Editing a minibinder against an Aerococcus YozE SAM-like domain

A phenylalanine stands out among the acidic side chains on one helical face of the target, a YozE SAM-like domain-containing protein from Aerococcus. An 88-residue minibinder meets this face with its first and fourth helices. All structures and binding effects here are computed, and only experiments could confirm them.

Target sequence: MSLSFYRYVERFRGRGSLESDQKEAFADLVYRDLDFPRDSKEFDEISRYIEGHSDYADYISCFDDLWQAYDYEQG

Starting binder: MSESEELKKEYEELKALRAKILKEIKEGYVDKEPFEKVISKNPELSKEYEELKEKGDEEAAMLPILRLAIQLVGREYEEAVRREAAEQ

This is the structural model for those sequences.
């Protein structure tokens, strides 16, 4: 059974990093974003969403790297 | 440079190009040459781009193609990493 990207990203919340942790910051933003496509497993859908929302402008590369890790883990 | 290292470099270049084009679209000026070089290497991407351009917006059509390219290269990178790990 595969996870949605949203569910995968949840693991990076609450890490308590002392440094700027873009993964944690991105995960917190996603959690607070009620319009985020939470059930999606599709790169194009999620990337299009992020590309179209300015709140995510600083996280596009972080998103790509998280997507790559998610996709790798799903096999 | 290993296959996975070459693919990682290409992946990073594609991500940077998408970011650049997103910014250029918002600024009203897009330098198409780097994008055209990317799709010239992949006939399927070139074909898909030509089909999307026929629907009207040449510059906006670049983004779906770059998303496809990032996904394709990203998956090739994953496969190369798995293959190289299996060879250990």
């Amino acid at each position: 059974m595969s996870l949605s990207f949203y569910r995968y990203v949840e693991r990076f919340r609450g890490r308590g990093s002392l440094e700027s942790d873009q993964k944690e910051a991105f995960a917190d933003l996603v959690y607070r974003d009620l319009d985020f496509p939470r059930d999606s497993k599709e790169f194009d859908e999620i990337s299009r969403y992020i590309e179209g929302h300015s709140d995510y402008a600083d996280y596009i590369s972080c998103f790509d790297d998280l997507w790559q890790a998610y996709d790798y883990e799903q096999g | 440079m290993s296959e996975s290292e070459e693919l990682k470099k290409e992946y990073e270049e594609l991500k940077a190009l998408r970011a650049k084009i997103l910014k250029e679209i918002k600024e009203g000026y897009v330098d198409k040459e780097p994008f055209e070089k990317v799709i010239s290497k992949n006939p399927e991407l070139s074909k898909e781009y030509e089909e999307l351009k026929e629907k009207g917006d040449e510059e906006a059509a670049m983004l779906p193609i770059l998303r496809l390219a990032i996904q394709l290269v990203g998956r090739e990178y994953e496969e190369a990493v798995r293959r190289e790990a299996a060879e250990q």

Every edit is to the binder, and each round builds on the running best.

Round 1 tests R67Y in helix 4. The arginine lies against target F43, D44, S47, R48 and E51, forming salt bridges with both acids despite the nearby charge of R48. Predicted affinity following R67Y turns out much lower. No reliable binding pose emerges, probably because a neutral, rigid ring cannot replace those charge pairs.

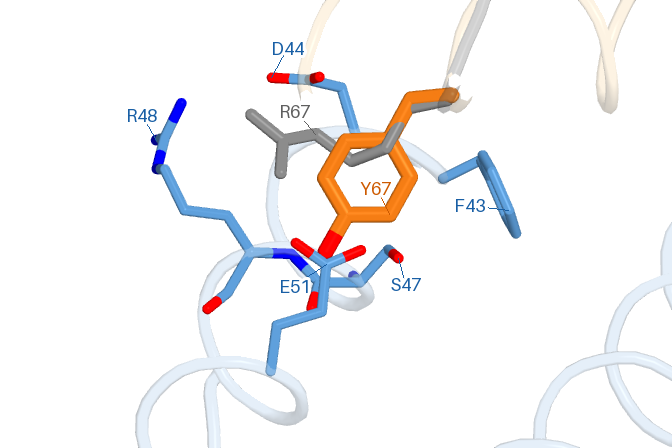
R67Y, overlaid on the earlier pose near target F43, D44 and E51, with the old side chain gray, the new one orange and target residues blue. Throughout, dashed lines are the polar contacts of just the one model drawn; only those that persist from model to model count as bonds in the text.

Round 2 combines K15T, L22A and R75M. In helix 1, K15 touches target D64 and pairs with D65, while L22 rests on target E51. In helix 4, R75 pairs with target D71. These edits likely disfavor complex formation strongly. The model cannot place the binder with confidence. Lost positive charge is a plausible cause, though the smaller residue at 22 may also matter.

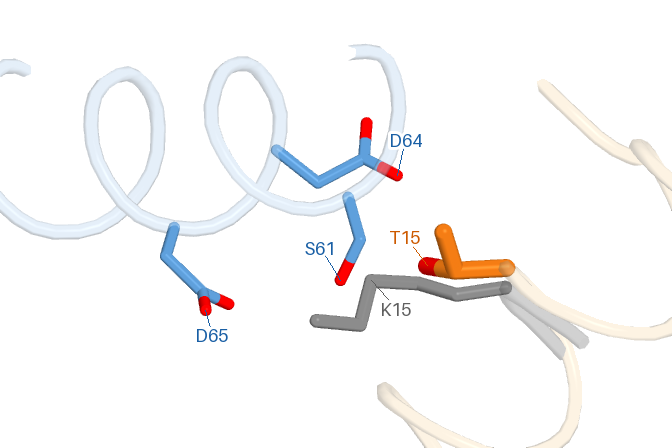
K15T, overlaid on the earlier pose beside target S61, D64 and D65.

Round 3 evaluates Y11E, L22Q and R82E. Y11 in helix 1 leans on target Q68, and L22 on target E51. R82 in helix 4 lies against target Y72 and hydrogen bonds to its backbone. The result is predicted to bind far more loosely than the running best. Its pose is uncertain, perhaps because the added glutamates repel an already acidic surface.

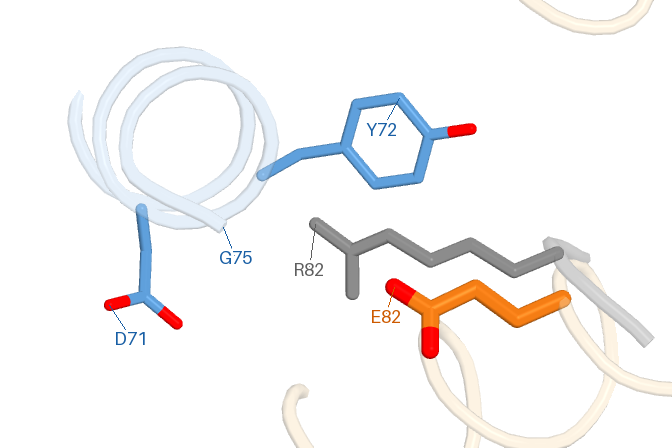
R82E, overlaid on the earlier pose near target D71, Y72 and G75.

Round 4 makes Q71R, where the helix 4 glutamine rests on target F43. The edit seems to diminish predicted affinity. The arginine forms a salt bridge with target D71, and binder Y11 gains a hydrogen bond to target D65. However, binder positions 70 and 71 both leave F43, and R67 loses its packing on target D44 and R48. The new bonds apparently do not repay that loss.

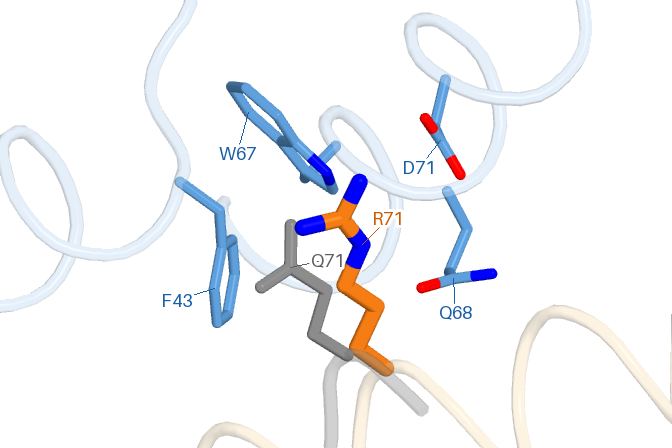
Q71R with target F43, W67, Q68 and D71.

Round 5 concerns E78 in helix 4, which touches target Y72 and sits against the like charge of target D71. If E78Q is introduced, the computed verdict for binding is improvement. Glutamine keeps the Y72 contact and hydrogen bonds to D71. An amide of nearly the same shape probably turns repulsion into attraction. The E78Q design becomes the running best.

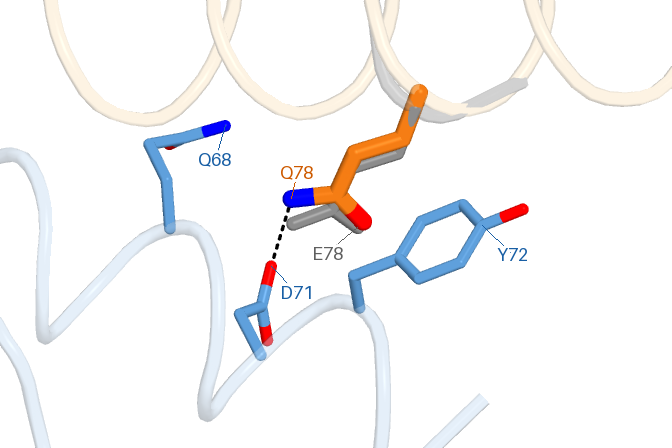
E78Q with target Q68, D71 and Y72.

Round 6 tries K26Y, R75Y and Y77R. K26 in helix 1 has no lasting target contact, R75 pairs with target D71, and Y77 in helix 4 grazes target Q68. Predicted affinity following these edits turns out much lower. Y26 hydrogen bonds to the backbone of target E51, but neither Y75 nor R77 holds a contact. The binder shifts, losing hydrogen bonds to target S61 and Q68 and the packing of its I70 on target F43. The missing D71 salt bridge may contribute.

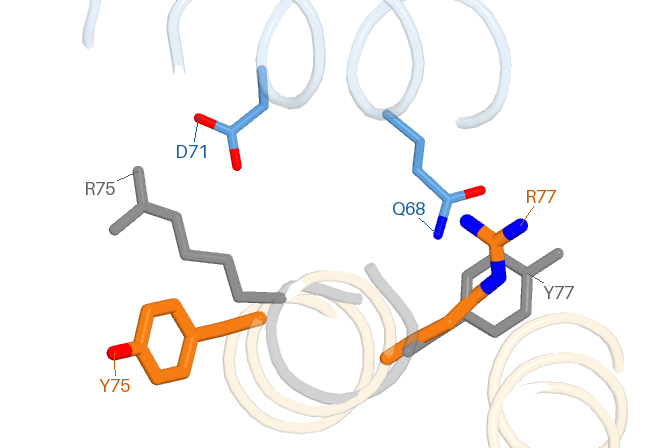
R75Y and Y77R with target Q68 and D71.

Round 7 brings Y11R, R18K and Q78R. In the running best, Y11 touches target Q68 and hydrogen bonds to D65 and the D64 backbone. R18 in helix 1 bridges target E51 and D64 and hydrogen bonds to S47, while Q78 engages target D71 and Y72. The set likely disfavors complex formation by a wide margin. No dependable pose is found, so extra positive charge is not enough. Lysine may be unable to span the partners of R18, though no edit is isolated.

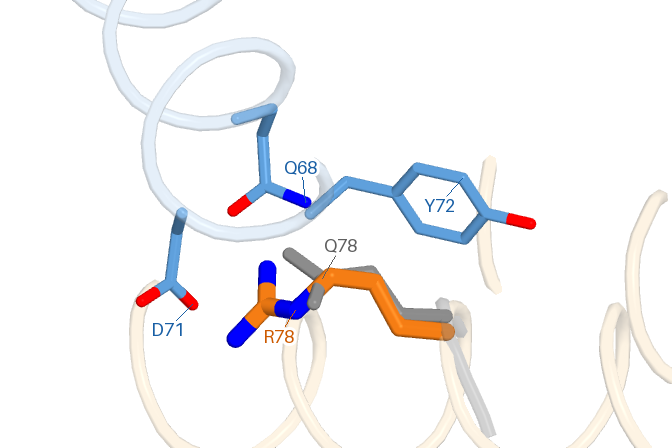
Q78R, overlaid on the earlier pose near target Q68, D71 and Y72.

Round 8 evaluates K15S, G74K and R82K. K15 hydrogen bonds to target S61 besides contacting D64 and D65. The backbone of G74 in helix 4 bonds to target Q68, and R82 holds target Y72. The variant is a far looser predicted binder than the running best. Its placement is unresolved. Serine cannot form the D65 salt bridge, and lysine may crowd the space that glycine leaves open.

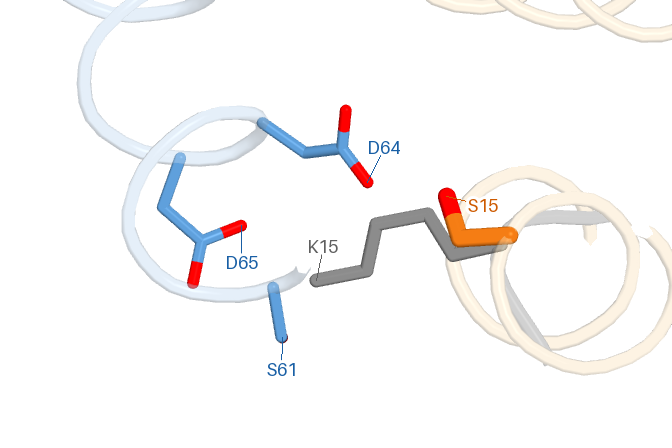
K15S, overlaid on the earlier pose beside target S61, D64 and D65.

Round 9 makes G74N alone, at the glycine bonded to target Q68. The edit seems to diminish modelled affinity. Asparagine hydrogen bonds to target D71 instead, and binder L22 reaches target I60, but Y11 and K15 lose their bonds to the target's D64 backbone and S61. A side chain here may nudge helix 1 out of place.

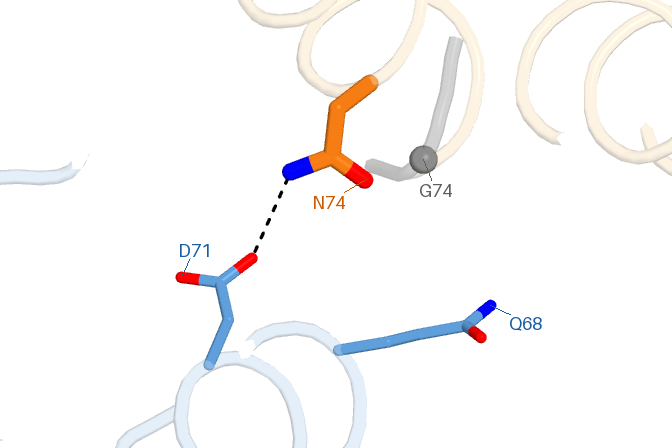
G74N with target Q68 and D71.

Round 10 returns to Y11, with its hydrogen bonds to target D64 and D65 and its packing on Q68. If Y11W is introduced, the computed verdict is severe impairment. Tryptophan keeps only the Q68 contact, and binder K15 loses target S61. In this setting, the larger ring seems to offer nothing in exchange for the tyrosine's bonds.

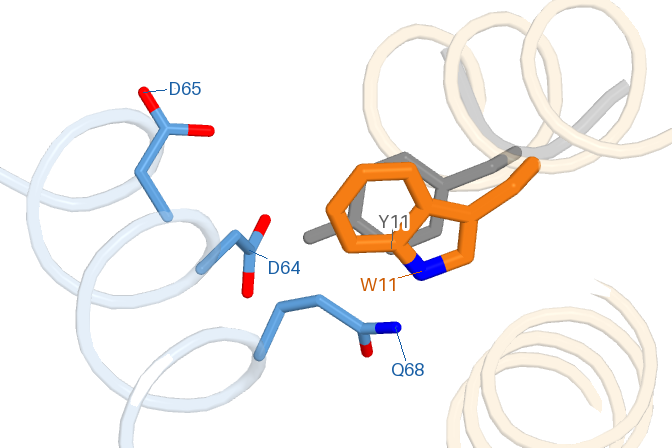
Y11W with target D64, D65 and Q68.

Round 11 tests R82I, at the arginine that holds target Y72 by packing and a backbone hydrogen bond. Predicted affinity following R82I turns out much lower. Isoleucine still touches Y72 but cannot make that bond. Binder Q78 also loses its bond to target D71, and R67 and I70 lose packing on target E51 and F43, respectively. R82 may therefore steady the whole of helix 4.

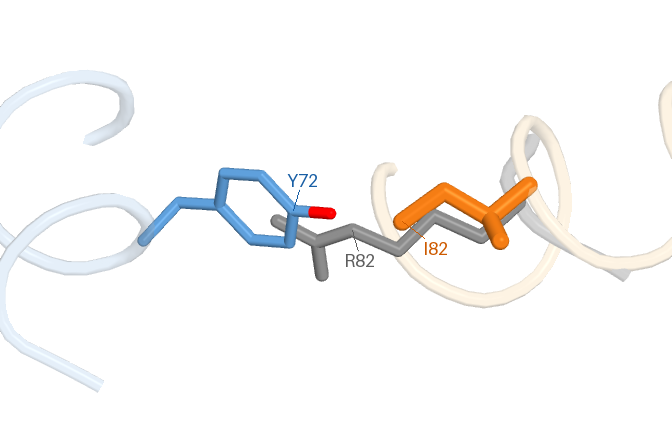
R82I beside target Y72, with the old binder overlaid on the new pose.

Round 12 combines K15H, L63M and G74E. K15 contacts target S61, D64 and D65, L63 in helix 4 brushes target E51, and G74 bonds to target Q68. Together the edits likely disfavor complex formation strongly. The model settles on no clear pose. Histidine is shorter than lysine and mostly neutral, and the glutamate brings negative charge near target D71, so either could contribute.

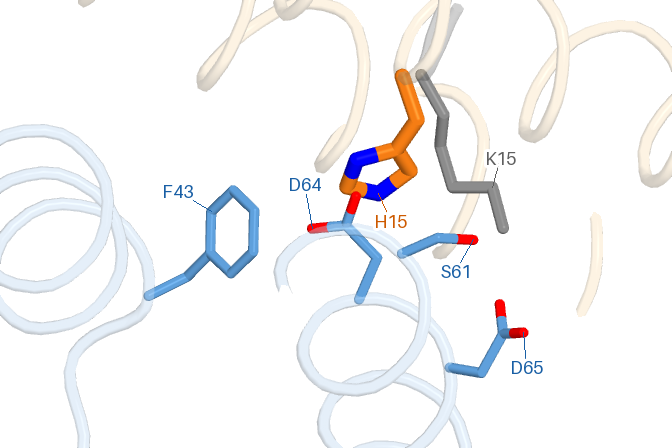
K15H, overlaid on the earlier pose near target F43, S61, D64 and D65.

Round 13 evaluates P64A, at a helix 4 proline with no persistent target contact. The result is predicted to bind about as tightly as the running best. Alanine also stays clear of the target, which probably explains the tolerance, although binder L22 picks up target I60. The edit is not kept.

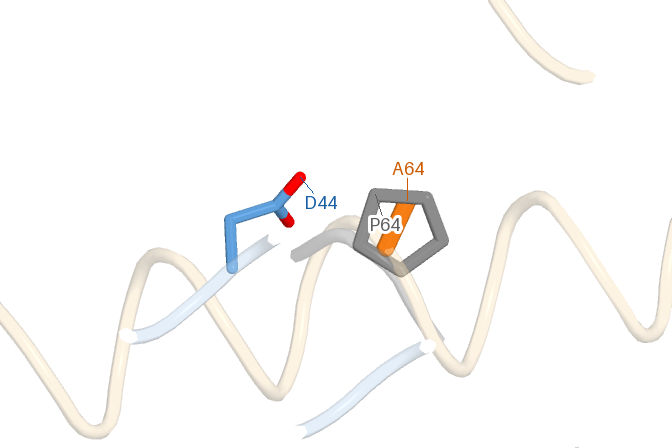
P64A near target D44.

Round 14 makes L22H, at the leucine resting on target E51. The edit seems to diminish predicted affinity sharply. No credible pose remains. With target I60 nearby, this spot may need a flexible, nonpolar side chain more than a polar ring.

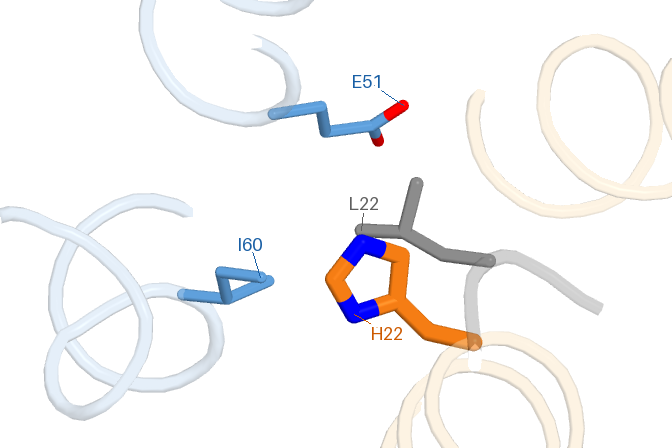
L22H, overlaid on the earlier pose beside target E51 and I60.

Round 15 groups K8L, Y11W and Y77K. K8 in helix 1 has no regular target contact, Y11 engages target D64, D65 and Q68, and Y77 skims Q68. If these edits are introduced, the computed verdict is improvement. L8 stays off the target, W11 lies across D64, D65 and Q68, and K77 hydrogen bonds to Q68, while K15 and G74 lose their bonds to target S61 and Q68. Since Y11W alone fares badly, its companions may help it seat more broadly or simply outweigh its cost. All three edits enter the running best.

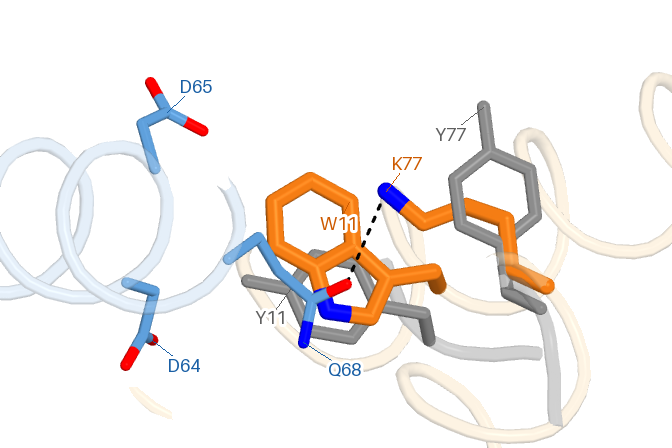
Y11W and Y77K with target D64, D65 and Q68.

Round 16 tries K15T, G74H and Q78V. K15 touches target S61 and D64 and pairs with D65, and G74 only grazes target Q68. Q78 hydrogen bonds to target Q68 and D71 and rests on Y72. Predicted affinity following these edits turns out much lower. H74 packs against Q68 and D71 and bonds to D71, but T15 keeps only D64, V78 keeps only Y72, and binder R82 lets go of Y72. The lost polar contacts probably outweigh what histidine adds.

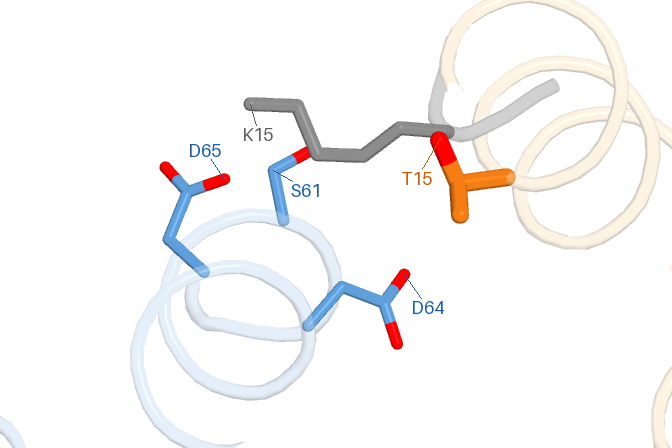
K15T with target S61, D64 and D65.

The overall best is the round 15 design, carrying K8L, Y11W, Y77K and E78Q. It is predicted to bind far better than the start, with a confidently modelled interface.

Final binder: MSESEELLKEWEELKALRAKILKEIKEGYVDKEPFEKVISKNPELSKEYEELKEKGDEEAAMLPILRLAIQLVGREKQEAVRREAAEQ

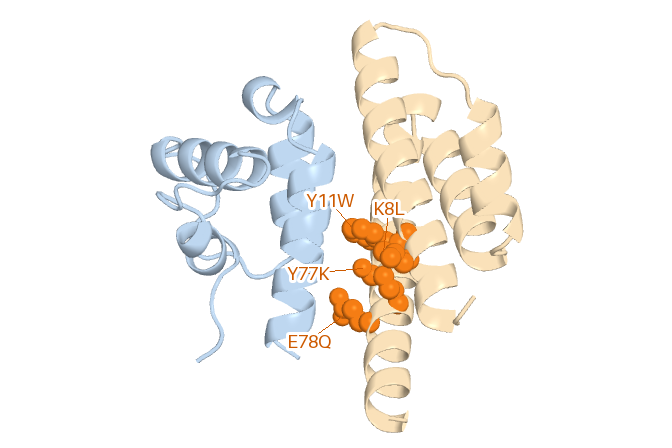
The final complex, with the target pale blue, the binder pale orange and side chains that differ from the start as orange spheres.

For this target, the predictions favor long, positively charged side chains placed at specific acids: binder R67 at target D44 and E51, R18 at E51 and D64, K15 at D65, and R75 at D71. Of these, only R67 is tested alone. They also favor binder I70 and Q71 covering target F43, leucine at 22 against target E51 and I60, and arginine at 82 reaching the target's Y72 backbone. Near target Q68 and D71, a neutral amide suits binder position 78, and glycine fares best at 74. Position 11 takes an aromatic ring, with tryptophan favored only alongside L8 and K77. The predictions argue against placing an acid beside target D71, shortening the basic side chains, or trading the packing on F43 for another salt bridge.